The target is a histidine kinase from Methylobacteriaceae, possibly a single domain of it.

Target sequence: MEGGLRRFTEDVLRREDAERRRIARELHDTTGQNLIAAGFELGAVERGLIDPSPQVSTALSHARSLVDASVSELRTLAYVLHPALLDEAGLGVALPTLAEGFEKRTGVRVAITVAEELAARRWLPEIEIALYRVAQEALTNVQRHSATKAARVALQPCAPGHMELVVEDGADGRPGDTLAPPVVEGAGIRGMRDRIDALGGSLVVTPRDGGFRITATVPTGAGPP

Starting minibinder, 92 residues: MSRREELAYRIIRVLARMFGGDDLYDAAMENPELKEQALKVAREIIRSSKSSSFAERYINNEKALRSFIFDNLSTEDLNKMYDIMVEAKEKR

Structures and binding outcomes alike are computed here; none of them has been measured.

The first variant carries D71E + E90W, and it is a better predicted binder than the starting design, so both mutations enter the baseline. D71, on binder helix 5, makes only light contact with target H28 and L85; E71 packs against target P83 and L85. On helix 6, E90 forms a salt bridge with target R47, which W90 replaces with packing on R47 and G48. A plausible reason is that the broad aromatic ring covers more of this surface than the carboxylate does. F54 also gains packing on target G92 and A119, and N79 a hydrogen bond to target R64. The two mutations' shares cannot be separated.

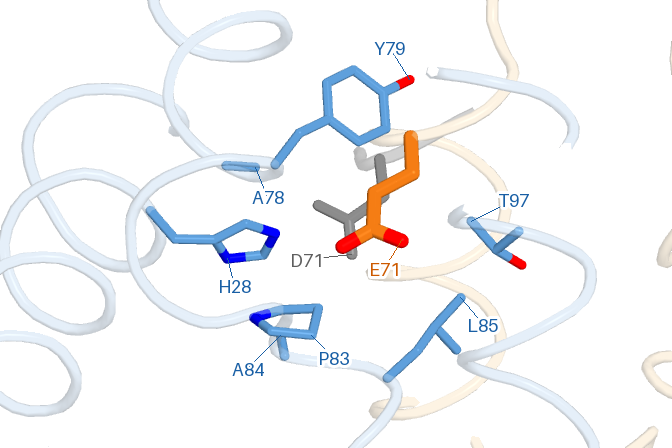
D71E in close-up, with the old side chain gray, the new one orange and target residues, including P83 and L85, blue. The close-ups each come from a single predicted structure, whose polar contacts are dashed; only those that persist from model to model count as bonds in the text.

The next variant, E71K + V86K, is expected to be a much weaker binder, and the baseline stands. In the baseline, E71 packs on target P83 and L85, while V86, on helix 6, sits against target F40, G43, A44 and R47. With both lysines in place the model finds no binding pose it trusts, so there are no new contacts to read. The likeliest problem is charge: K86 would bring a positive group to a largely nonpolar patch beside the positive R47.

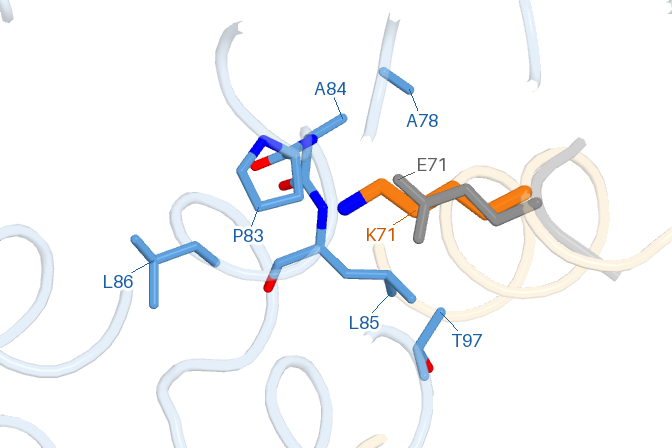
E71K laid onto the earlier design's pose, with target P83, A84 and L85 among the residues drawn.

M85F + W90A follows, and the modelled interaction gets weaker; neither mutation is kept. Both positions lie on helix 6. M85 packs on target F40 in the baseline, but F85 holds no lasting contact with the target. W90 covers target R47 and G48, and A90 reaches neither. Packing between binder M18 and target I36 disappears as well. Alanine is probably too small to replace the indole at position 90, though the paired change at 85 may share the blame.

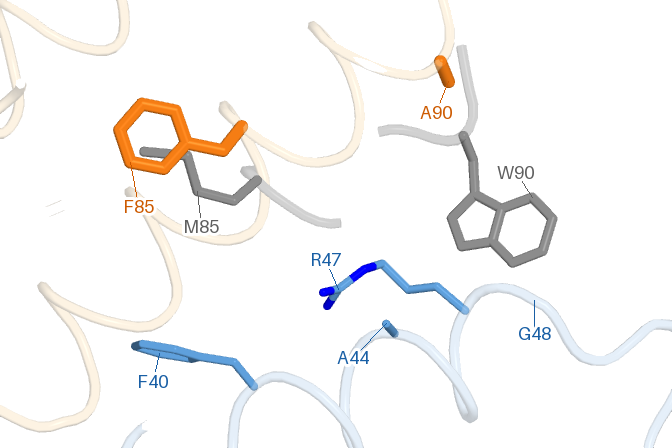
W90A and M85F in close-up, with target F40, A44, R47 and G48.

In the variant F70R + V86F, the predicted binding is far weaker, and the baseline is unchanged. F70, on helix 5, packs on target H28, I36, L74 and R75, and its backbone hydrogen-bonds to R75. V86 again starts from its place against target F40, G43, A44 and R47. Neither replacement can be followed, because the complex is no longer placed with confidence. Arginine at 70 would exchange a nonpolar ring for a positive charge next to target R75, which probably hurts.

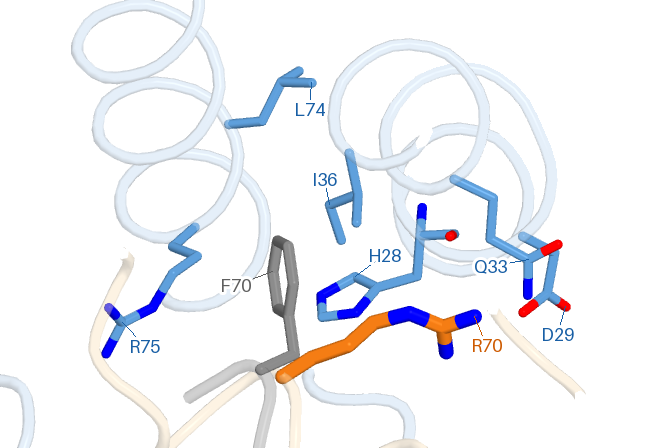
F70R in close-up, with target H28, I36, L74 and R75 among the residues drawn.

F19W + K89L comes next. It is a much poorer predicted binder, and the baseline stays as it is. F19, on helix 1, packs on target I36 and F40; K89, near the end of helix 6, only grazes target F40 and E41. The variant yields no dependable pose, so the fate of these contacts is unknown. Tryptophan is larger than phenylalanine, and the space against I36 and F40 may not admit it, but the loss of the lysine cannot be ruled out as a cause.

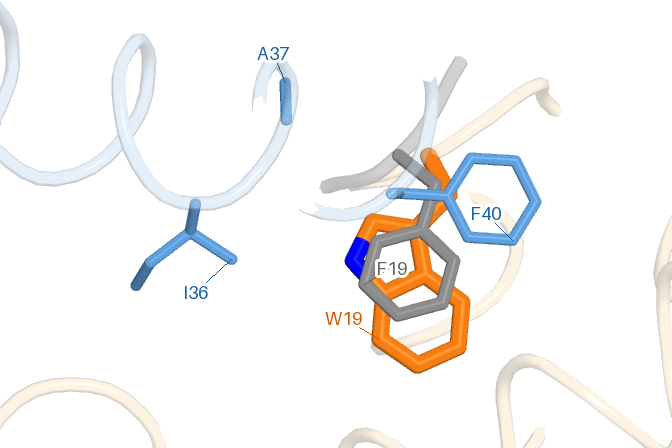
F19W in close-up, with target I36, A37 and F40.

The variant S51R + S67T is expected to bind far more weakly, and both serines remain in the baseline. S51, in a loop, packs on target P96 and hydrogen-bonds to target T97. S67, on helix 5, packs on target A84 and L85. No trustworthy arrangement emerges once both are changed. The long, charged arginine is the more drastic substitution and may not fit where a small serine sits, but the pair does not show how much the threonine contributes.

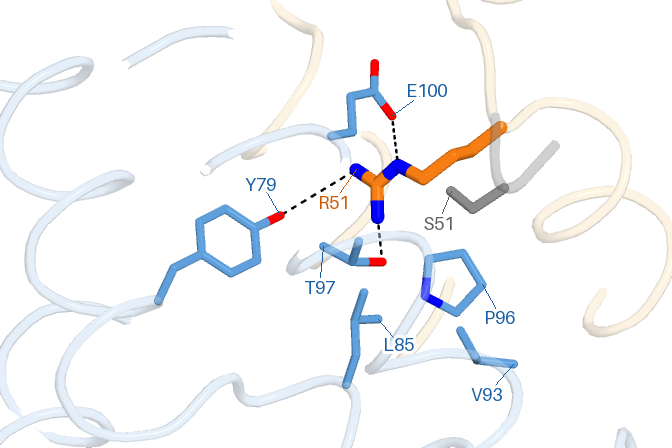
S51R in close-up, with target P96, T97 and E100 among the residues drawn.

A64Y + S67M changes two small residues on helix 5, and the modelled interaction becomes much weaker; the baseline is retained. A64 lightly touches target L85 and E88, and S67 packs on target A84 and L85. Both replacements are considerably larger, and the model cannot settle on a pose for the complex. Crowding between helix 5 and this part of the target is a reasonable inference, with either residue or both responsible.

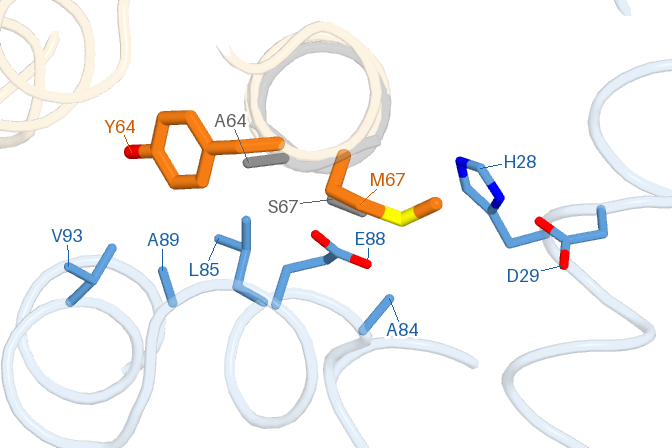
S67M and A64Y in close-up, with target A84, L85 and E88 among the residues drawn.

With F68L + L73Y, the variant is a poorer predicted binder, and neither mutation is carried forward. The contacts at the mutated positions survive: L68, on helix 5, still packs on target L85 as F68 does, and the backbone of residue 73, in the following loop, still hydrogen-bonds to target R75. R57 even gains a salt bridge with target E116. Elsewhere, M18 loses its packing on target I36 and N79 its hydrogen bond to target R64. These losses accompany the weaker prediction, but the contacts do not show which mutation causes them.

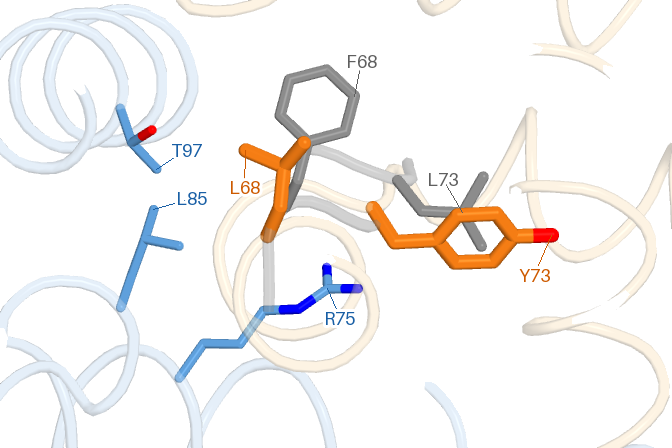
L73Y and F68L in close-up, with target R75, L85 and T97.

L78P + Y82F alters two positions on helix 6 and is expected to give a far weaker binder, leaving the baseline in place. L78 makes slight contact with target R75. Y82 packs on target G39 and F40, and its side chain hydrogen-bonds to the backbone of target I36; phenylalanine keeps the ring but has no hydroxyl for that bond. The complex loses any confident placement. Proline, which disfavors a continuous helix, is a likely contributor.

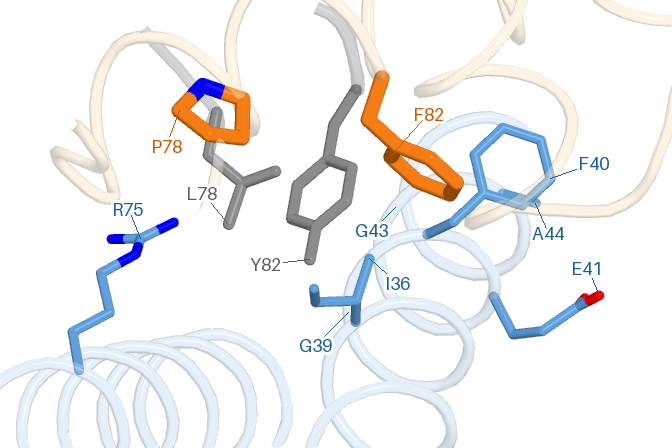
Y82F and L78P laid onto the earlier design's pose, with target I36, G39, F40 and R75 among the residues drawn.

In A64L + F70I, both mutations fall on helix 5. The predicted interaction is much weaker, and the baseline does not change. A64 lies lightly against target L85 and E88, while F70 packs on target H28, I36, L74 and R75 and makes its backbone hydrogen bond to R75. The model offers no reliable pose for the variant. Isoleucine is nonpolar but lacks the flat aromatic ring, which may matter at position 70; the added bulk at 64 is an equally open explanation.

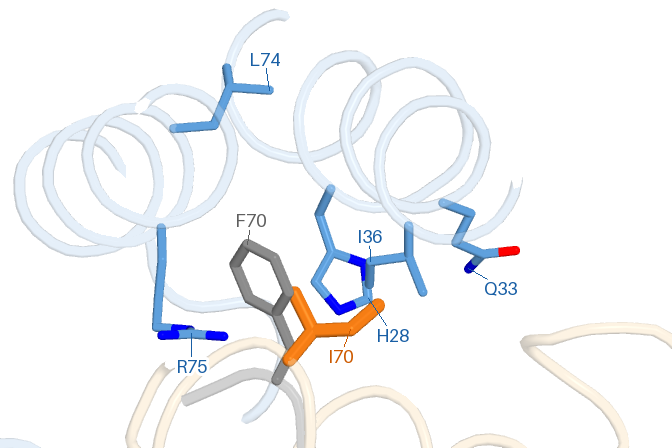
F70I in close-up, with target H28, I36, L74 and R75 among the residues drawn.

L24Y + M85Y places two tyrosines near the same target residue. The variant is a far poorer predicted binder, and the baseline holds. L24, on helix 2, and M85, on helix 6, both pack on target F40. After the change, the position of the binder is too uncertain for its contacts to be interpreted. Two larger side chains, each with a polar hydroxyl, may suit this nonpolar contact badly, though the result does not tell one tyrosine from the other.

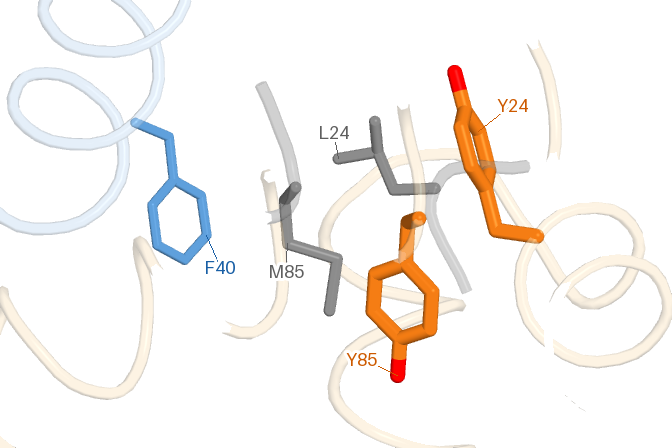
L24Y and M85Y in close-up, with target F40.

S67A + T75N is the next variant, and it is expected to be a stronger binder; both mutations join the baseline. A67 keeps the packing of S67 on target A84 and L85. At the start of helix 6, T75 packs on target D68, whereas N75 hydrogen-bonds to the backbone of D68 and to target S72 and R75. The polar amide of asparagine suits these partners, which probably helps, although the contribution of A67 is not isolated.

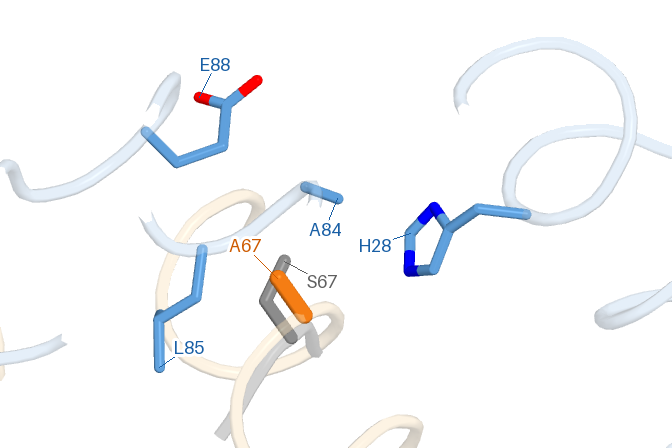
S67A in close-up, with target H28, A84, L85 and E88.

For F54Y + L73F, the modelled interaction gets much weaker, and the baseline keeps F54 and L73. F54, on helix 4, packs on target G92, V93 and A119; Y54 packs on V93 and P96 instead. The backbone hydrogen bond from residue 73 to target R75 persists. Farther away, M18 and Y82 both lose packing on target I36, and N79 loses its hydrogen bond to target D68. The added hydroxyl may disturb the nonpolar site around residue 54, but the distant losses leave room for an effect of F73.

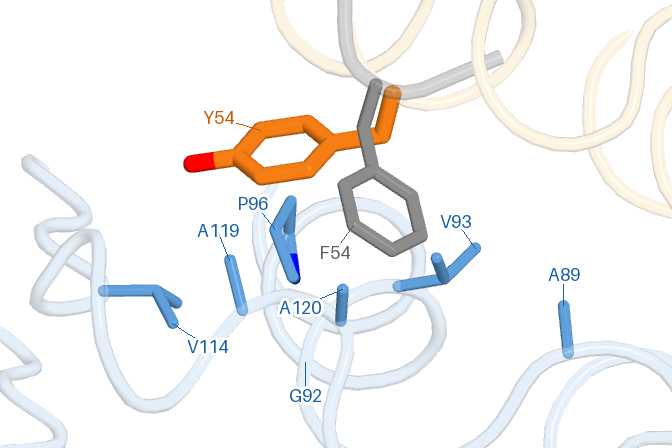
F54Y in close-up, with target G92, V93, P96 and A119 among the residues drawn.

Y58A + W90F leaves the predicted binding about level, and the baseline is not replaced. Y58, on helix 4, packs on target A89 and V93 and hydrogen-bonds through its side chain to the backbone of A89; A58 keeps no stable contact. F90 still packs on target R47 and G48, and adds A44. F54 gains packing on target L85 and A89, and A67 on target E88, while K50 loses its hydrogen bond to the backbone of target V110 and S51 its packing on target P96. These gains and losses may offset one another.

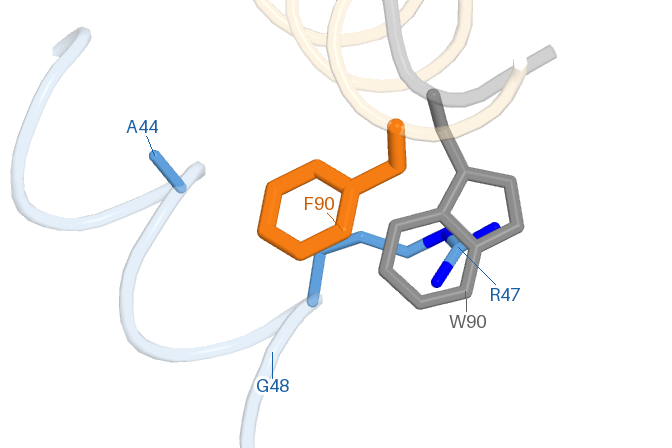
W90F in close-up, with target A44, R47 and G48.

A55L is tested alone, and it gives a better predicted binder, so L55 enters the baseline. A55, on helix 4, has no lasting target contact, and L55 only brushes target V93. Meanwhile F70 loses its packing on target R75. The larger nonpolar side chain may help near V93, but so slight a contact does not really explain the gain. Because nothing else changes, the improvement does belong to this mutation.

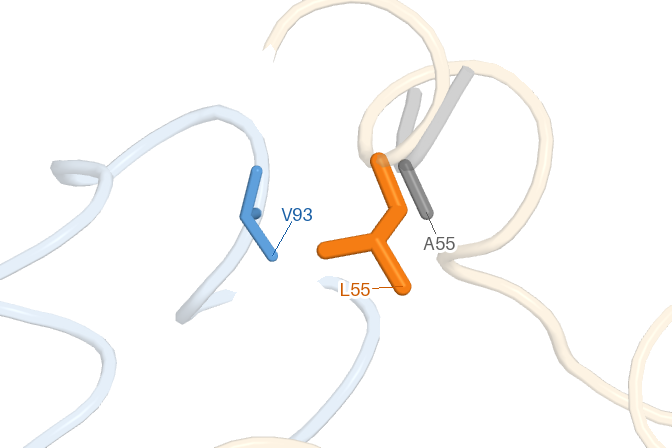
A55L in close-up, with target V93.

The variant F54Y + N79Y is expected to be a weaker binder, and the baseline stands. Y54 retains all the packing of F54, on target G92, V93, P96, V114 and A119, and adds a side-chain hydrogen bond to the backbone of V114. On helix 6, N79 hydrogen-bonds to target R64 and D68, whereas Y79 merely packs on them. M85 also gains packing on target F40. Losing the amide's polar contacts with two charged residues is the plainest explanation, though not a proven one.

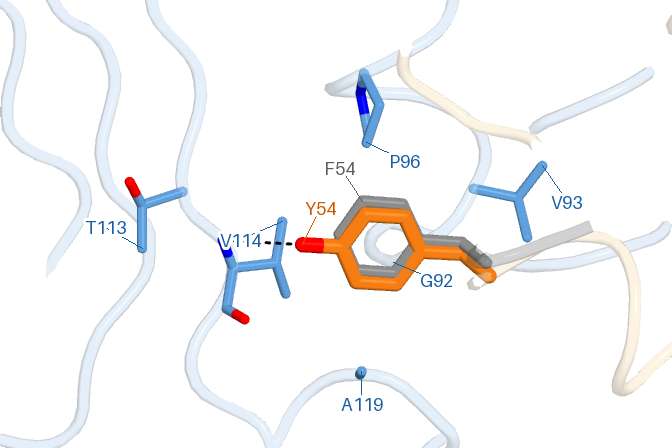
F54Y in close-up, with target G92, V93, P96, V114 and A119 among the residues drawn.

M18W + R57Y gives a much weaker predicted interaction, and neither mutation is adopted. M18, on helix 1, packs on target Q33 and I36; W18 keeps only I36. R57, on helix 4, packs on target A120, and Y57 finds no stable partner. There are gains at F68, F70 and E71, which pack on target T97, I36 and A84 respectively. Against them, K50 and F54 lose packing on target P96, and S51 loses its hydrogen bond to target T97. The broad loss around P96 and T97 fits the outcome, but its origin is unclear.

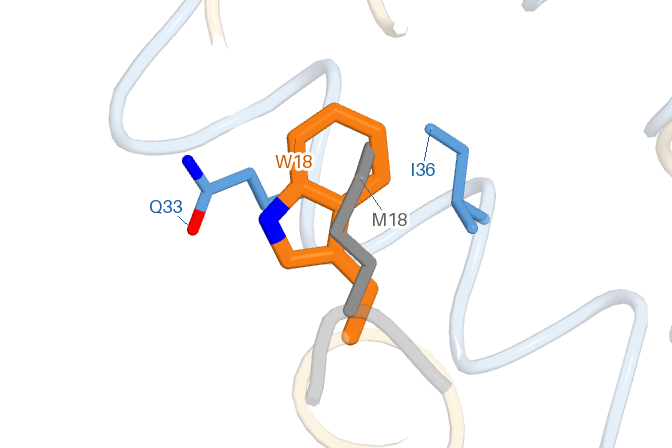
M18W in close-up, with target Q33 and I36.

The best design is therefore the baseline containing A55L, S67A, D71E, T75N and E90W. It is predicted to bind far more strongly than the starting minibinder, in a confidently modelled pose.

Best design: MSRREELAYRIIRVLARMFGGDDLYDAAMENPELKEQALKVAREIIRSSKSSSFLERYINNEKALRAFIFENLSNEDLNKMYDIMVEAKWKR

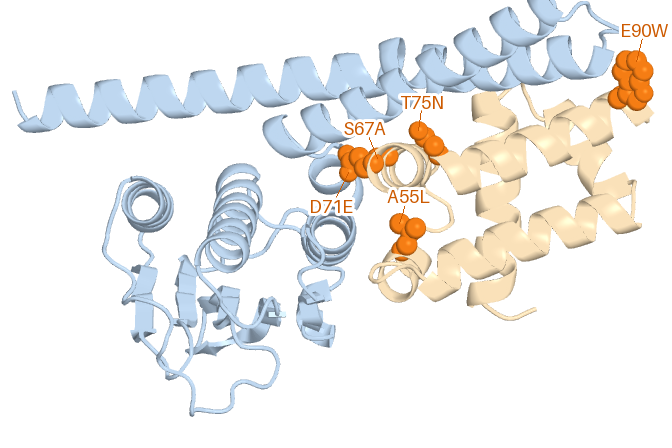
The whole complex, with the target pale blue, the binder pale orange and the side chains that differ from the start shown as orange spheres.

Taken together, the predictions favor a binder that meets the target's nonpolar surface with well-sized nonpolar side chains and places polar groups where they have partners. M18, F19, L24, Y82 and V86 gather around target I36 and F40, with V86 also reaching G43 and A44. Every change tried at these positions accompanies a weaker prediction, so they are best left alone, although each was changed alongside another residue.

On helix 5, F70 packs on target H28, G32 and L74, and neither arginine nor isoleucine serves in its place. Positions 64 and 67 appear to need small residues: alanine is accepted at 67, while the variants with larger side chains at either position do badly. E71 suits the edge formed by target P83, A84 and L85, where its side chain hydrogen-bonds to the backbone of A84 and L85. On helix 4, phenylalanine looks safer than tyrosine at 54, and leucine at 55 is the one gain that a single mutation isolates.

Polar side chains matter where the target offers polar partners. N75 hydrogen-bonds to target S72, R75 and the backbone of D68, and N79 to R64 and D68. K50 and K63 form salt bridges with target E103 and E88; neither lysine was varied, so their importance is inferred from contacts alone. At position 90, an aromatic residue over target R47 and G48 seems preferable to alanine, and phenylalanine may do nearly as well as tryptophan.

What to avoid, on these predictions, is a positive charge at 70, 71 or 86, added bulk at 51, 64 or 67, and proline within helix 6. Most of these warnings come from paired mutations, so they are cautions rather than settled rules.